The target was a DUF1071 domain-containing protein.

Target sequence: MADDTKPKTVRSADKRAWAAISEDLHEPVPKRLIEKKKKGGATIDFVPWYRVQRILHFHTNGYWHYEVMSREVIGDRLCLTVQITIEAAEGSFTRSATGSETLDTDSYGDFQSNAESMAFRRAAARFGVGLHLYEG

Starting minibinder sequence: SLFDDDDDDEDISSFAFVLSSLASSGNVDDQLLLLSILDILFRRFLRRTGASNVSDDEIEEVLEKLFKRFGIVDDRLFYLAFRIFRRRRR

All structures and outcomes were computed rather than measured, with each effect judged by comparing the predicted interfaces of two designs.

The first design carried E60N/R86Y/R88L and was more likely to bind than the starting binder, by the model. In binder helix 3, the shorter N60 stayed against target K31 and kept the hydrogen bond to its backbone, but gave up contact with target P30 and R32. In helix 4, R86 had formed a salt bridge with target E27 and touched P28, whereas Y86 lay against both. Position 88 made no lasting contact in either form. A ring resting on a proline plausibly helped, though no mutation was tested alone. All three were carried forward.

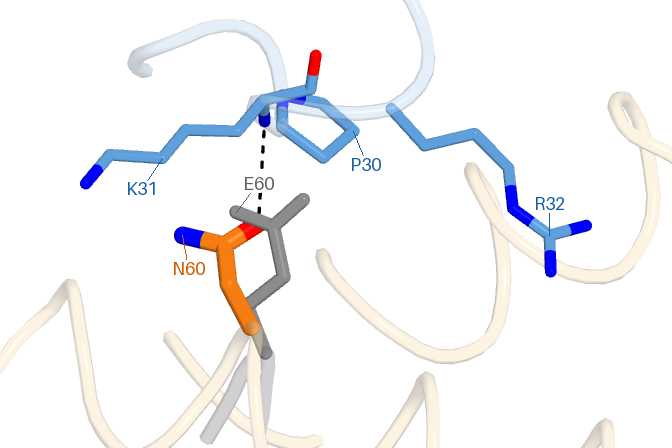
E60N beside target P30, K31 and R32, with the old side chain in gray, the new one in orange and target residues in blue. Here and below, any dashes link polar atoms that lie close in one sampled model; only those that persist from model to model count as bonds in the text.

Adding E64G/Y79Q to that design sent computed binding sharply down. Binder E64 had formed a salt bridge with target R32, while Y79 had nestled against target P30, L33 and I55 and hydrogen-bonded to H59. Glycine has no charge to offer, and glutamine lacks a broad nonpolar face, so either loss could have mattered. The variant could not be placed reliably and was dropped.

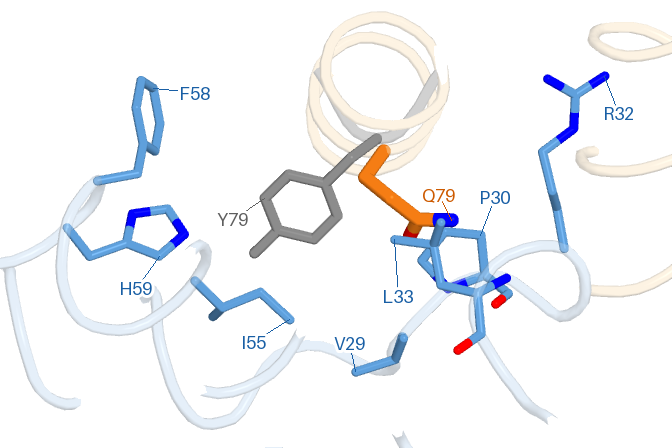
Y79Q laid onto the earlier design's pose, among target residues including P30, L33, I55 and H59.

D11L was predicted to boost binding over the best design so far. Neither side chain at this helix 1 position held on to the target. Elsewhere, binder N60 gained a hydrogen bond to the backbone of target R32, and binder E64 settled against that arginine, while the salt bridge from binder D57 to target K31 disappeared. These distant shifts did not clearly explain the gain. L11 was kept.

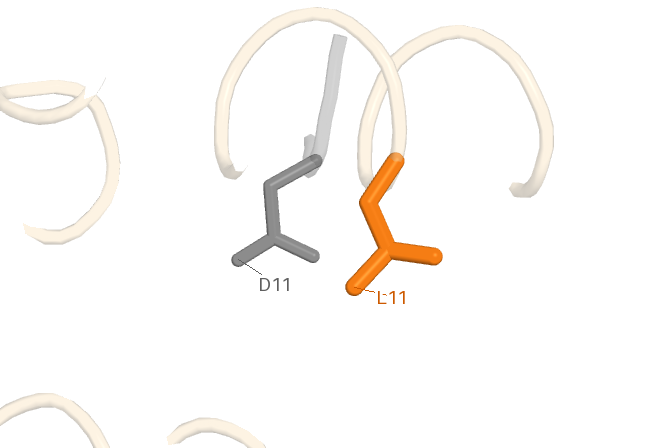
D11L with the old binder laid onto the new pose and no target residue near enough to draw.

With I40R, in helix 2, the binder became much less likely to bind, by the model. Neither residue engaged the target, so the contacts gave no explanation. One possibility is that isoleucine supported the binder's own fold in a way that a charged side chain could not. I40 stayed.

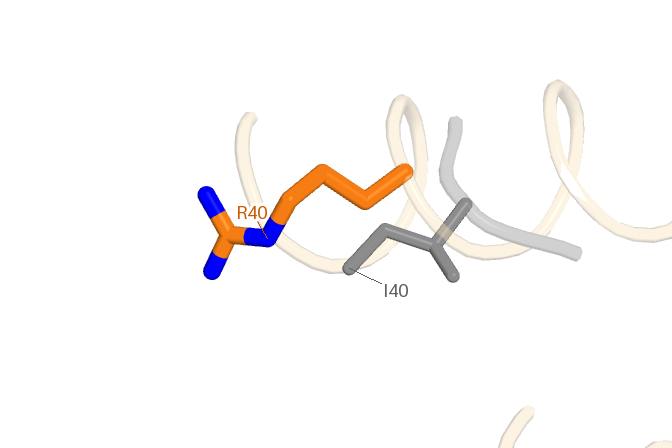
I40R with the old binder superimposed on the new pose and no target residue in range.

Computed binding fell steeply with L32F/Y86G/L88A. Binder positions 32 and 88 had no consistent target contact before or after, but glycine at 86 removed the ring that had covered target E27 and P28. Neighbouring binder R87 also lost its salt bridge to target E27. Because glycine also tends to loosen a helix, Y86G was the likeliest cause, although it was not isolated. None of the three was kept.

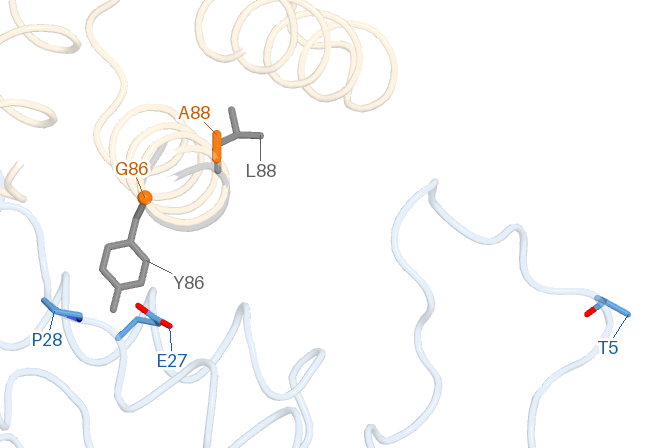
Y86G and L88A with target T5, E27 and P28.

S36R/L80F/R87D was predicted to diminish binding greatly and was discarded. Binder S36 had made no regular target contact, L80 had rested against target F58, and R87 had formed salt bridges with target D24 and E27. An aspartate at 87 would face those acids with a like charge, which suggested repulsion. Without a dependable model of the complex, however, that effect could not be separated from the others.

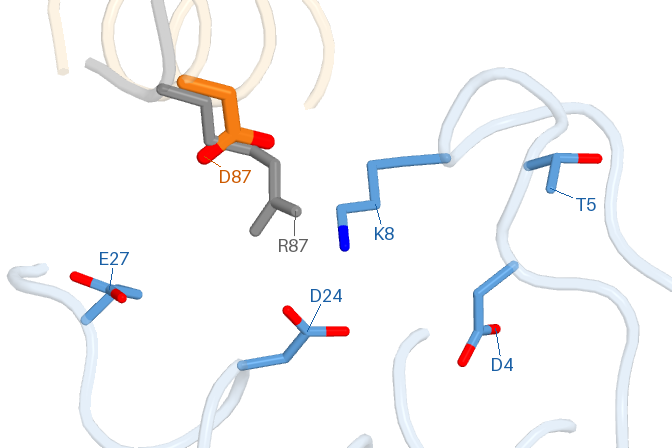
R87D with target D4, T5, K8, D24 and E27.

The design with F78L/L88F was far less likely to bind, by the model, and its position on the target was uncertain. Binder F78 had lain against target P30 and R32, whereas L88 had no stable partner. An aromatic face suits both a proline ring and an arginine side chain, and leucine may have covered them too poorly, though a cost from L88F remained possible. Both were set aside.

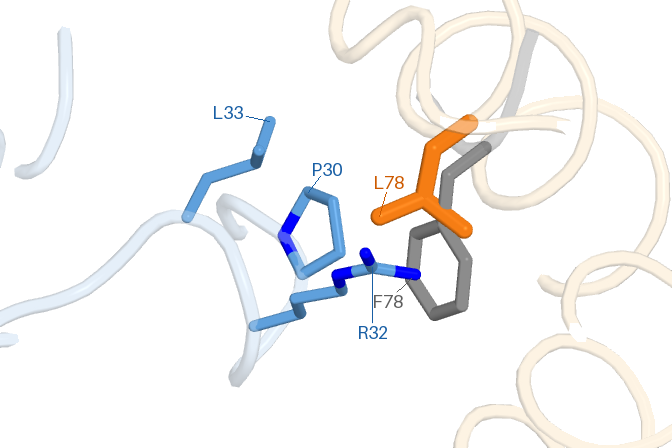
F78L with target P30, R32 and L33.

Next came R76F/R83H, both in helix 4, and computed binding went up. Binder R76 had only grazed target R54, a like charge, but F76 spread across target R54, I55 and F58, a largely nonpolar surface suited to a ring. Binder R83 had formed salt bridges with target D24 and E27 and touched H59. H83 instead hydrogen-bonded to target E27 and fitted against K8, D24 and H59. Binder D57 also regained its salt bridge to target K31. Either mutation could have contributed, and the pair became part of the best design so far.

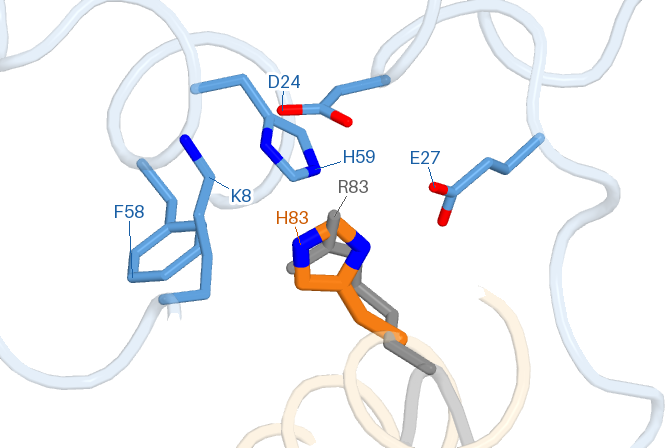
R83H with target K8, D24, E27, F58 and H59.

I40R, tried on this new background, was again predicted to diminish binding, though less severely. Position 40 still lay outside the interface. Binder L35 came against target F58, and binder N60 lost its hydrogen bond to the backbone of target K31. The repeated loss was consistent with a structural role for I40, which was retained.

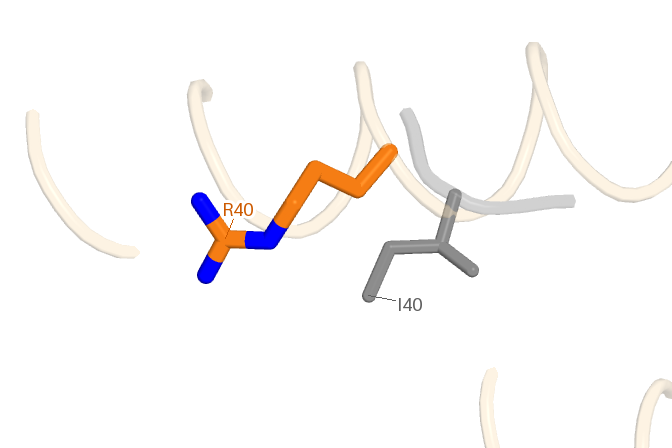
I40R, with no target residue close enough to be shown.

Q31E, in helix 2, lowered computed binding. The glutamine had no persistent partner, whereas the glutamate formed a salt bridge with target R54. Binder L32 also met target R11, while binder N60 lost its hydrogen bond to target K31. A new salt bridge therefore did not guarantee a better prediction, perhaps because exposed charge pairs must compete with water. This design was dropped.

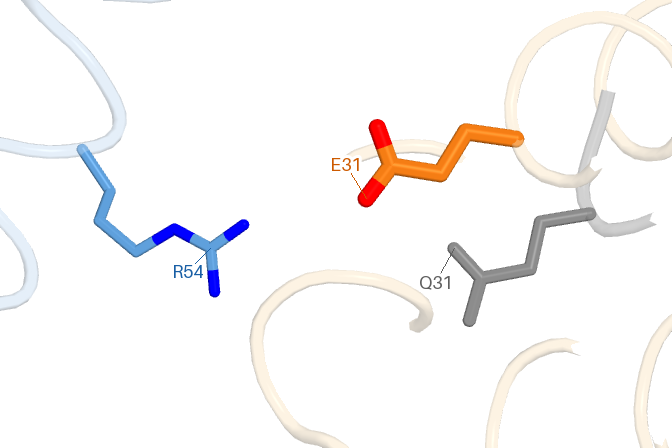
Q31E with target R54.

L34F/D39S/I84E left computed binding essentially unchanged. Binder positions 34 and 39, in helix 2, stayed out of the interface. In helix 4, I84 had just brushed target T9, a contact that E84 did not keep, and binder R90 gained a salt bridge to target D24. These positions appeared tolerant, unless opposing effects cancelled, and the best design so far stood.

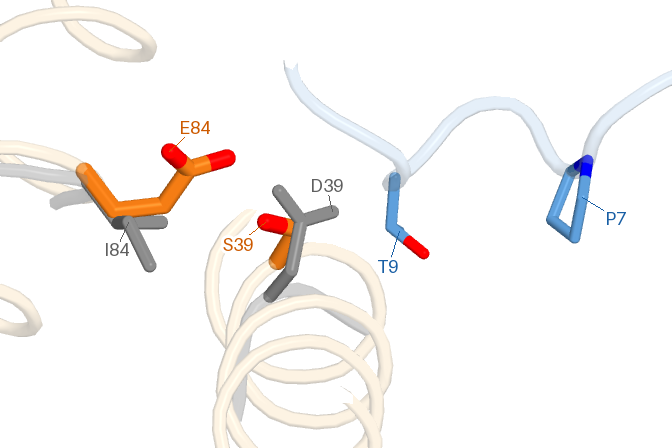
I84E and D39S with target P7 and T9.

By the model, F45V made the binder about as likely to bind as before. Neither residue at this helix 2 position engaged the target, so the large ring seemed dispensable for the interface. The mutation was not adopted.

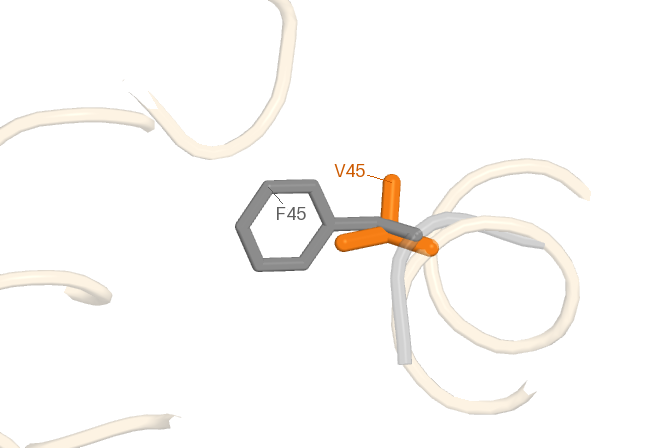
F45V, with no target residue within drawing distance.

The pair L33R/I40R was predicted to diminish binding and was not kept. Both helix 2 positions remained off the interface, yet binder N60 lost its hydrogen bond to target K31, and binder R90 no longer leaned on target E23. Since I40R had already been unfavorable alone, this design revealed little about L33R.

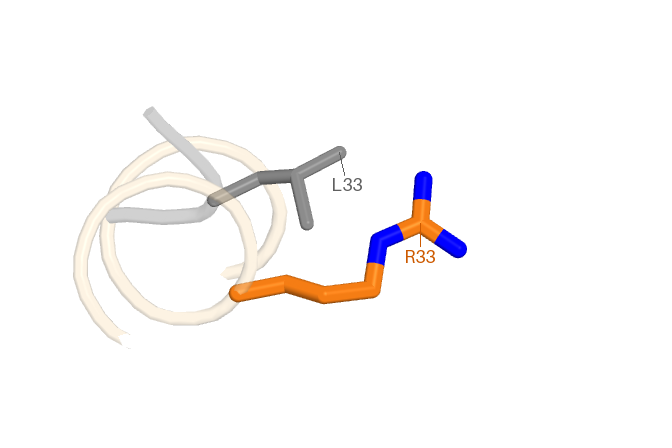
L33R with the old binder laid onto the new pose and no target residue nearby.

Computed binding dropped markedly with F76I. Where binder F76 had reached target R54, I55 and F58, isoleucine reached only R54, and added contact between binder Y79 and target H59 did not compensate. This single mutation indicated that being nonpolar was not enough at 76: the site probably needed the reach and flat face of the ring. F76 stayed.

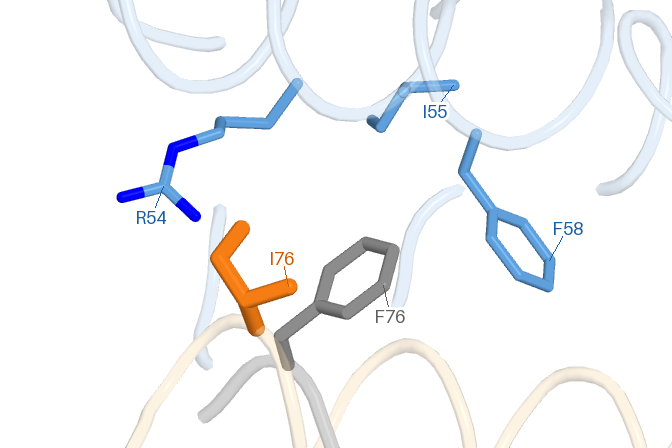
F76I with target R54, I55 and F58.

D75L/Y86F made the binder much less likely to bind, by the model, and yielded no trustworthy complex. Binder D75, in helix 4, had formed salt bridges with target R32 and R51, which leucine cannot do. Binder Y86 had covered target E27 and P28, and phenylalanine would preserve its ring while removing only the hydroxyl. The missing negative charge was thus the more plausible cause. Neither mutation was kept.

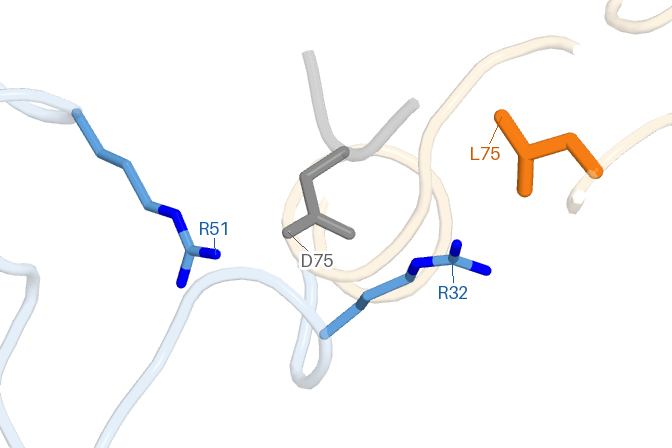
D75L laid onto the earlier design's pose, with target R32 and R51.

With V18E/Q31E/L33R, computed binding went down. Binder position 18, in helix 1, and position 33 had no lasting target contact in either form, and the new E31 merely skimmed target F58. The contacts did not account for the decline, and the best design so far was unchanged.

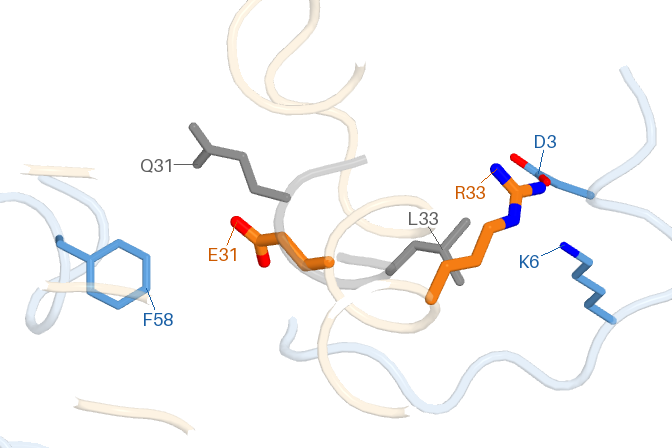
Q31E and L33R with target D3, K6 and F58, the old binder laid onto the new pose.

A large loss of binding was predicted for L32T/Y79K, which could not be positioned with any certainty and was discarded. In the best design so far, binder L32 had touched target T9, and Y79 had filled the site formed by target P30, L33, I55 and H59. Lysine would put a charge into that mostly nonpolar site. As with Y79Q, losing the tyrosine was a likely cause, but a second mutation clouded the comparison.

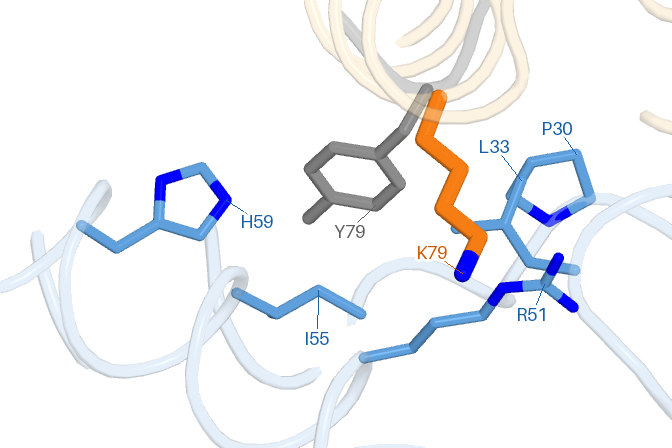
Y79K laid onto the earlier design's pose, with target P30, L33, R51, I55 and H59.

D75V/F76L/Y79F drove computed binding far down, again leaving the binding mode unresolved. The mutations removed the charge that had paired with target R32 and R51, the ring that had spanned target R54, I55 and F58, and the hydroxyl suited to bonding with target H59. Any of these could have mattered, so the value of the hydroxyl alone remained unknown. All three were rejected.

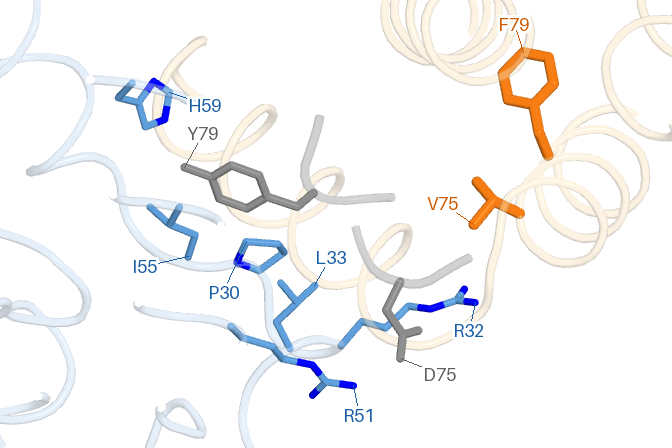
Y79F and D75V laid onto the earlier design's pose, with target P30, R32, L33, R51, I55 and H59.

Q31E/L33R was predicted to boost binding and was kept. Neither helix 2 position made a sustained target contact before or after. Binder R90 gained a salt bridge to target D24, and binder V73 lost a backbone hydrogen bond to target R32, but this did not explain why the pair helped when Q31E alone had hurt. The design differed from V18E/Q31E/L33R only at binder position 18, which pointed to V18E as the liability there, possibly through an effect on the fold.

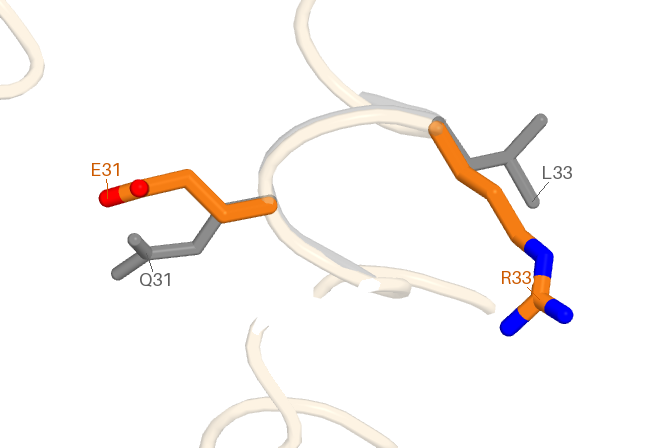
Q31E and L33R, with no target residue near enough to appear.

That design was the best overall. It carried D11L/Q31E/L33R/E60N/R76F/R83H/R86Y/R88L and was far more likely to bind than the start, by the model, with a confidently predicted interface.

Final sequence: SLFDDDDDDELISSFAFVLSSLASSGNVDDELRLLSILDILFRRFLRRTGASNVSDDEINEVLEKLFKRFGIVDDFLFYLAFHIFYRLRR

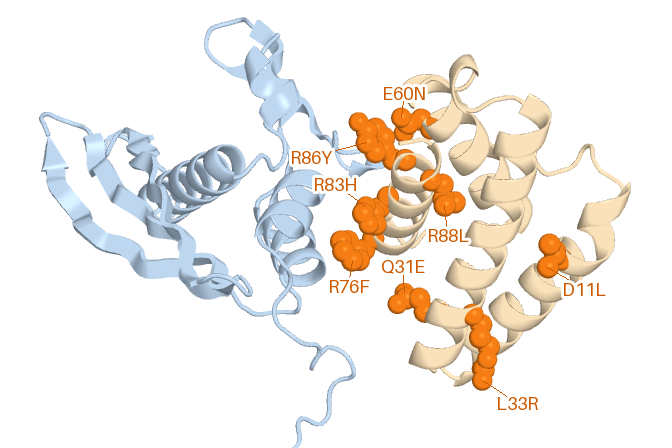
The whole final complex, with the target in pale blue, the binder in pale orange and side chains that differ from the start as orange spheres.

For this target, the predictions favored a binder whose helix 4 laid aromatic side chains over a nonpolar patch. Binder F76 covered target R54, I55 and F58, and binder Y79 sat against target P30, L33 and I55 while hydrogen-bonding to H59. Binder F78 and F82 met target P30, binder Y86 met target E27 and P28, and the aliphatic binder L80 met target F58. The case for a ring was clearest at 76, since 78, 79, 80 and 86 were changed only in combinations and 82 was never varied.

Around that patch, the predictions favored complementary polar groups. At one end, the binder's acidic D57, E64 and D75 faced the target's basic K31, R32 and R51, and binder N60 bonded to the target backbone. At the other, binder H83 hydrogen-bonded to target E27, and binder R90 paired with the target's acidic E23, D24 and E27. The changes to avoid, by the model, were removing the rings at binder positions 76, 78, 79 or 86, making 75 nonpolar, or placing an acid at 87. Away from the interface, I40R and V18E were also disfavored, so a lack of target contact did not make a position free to change.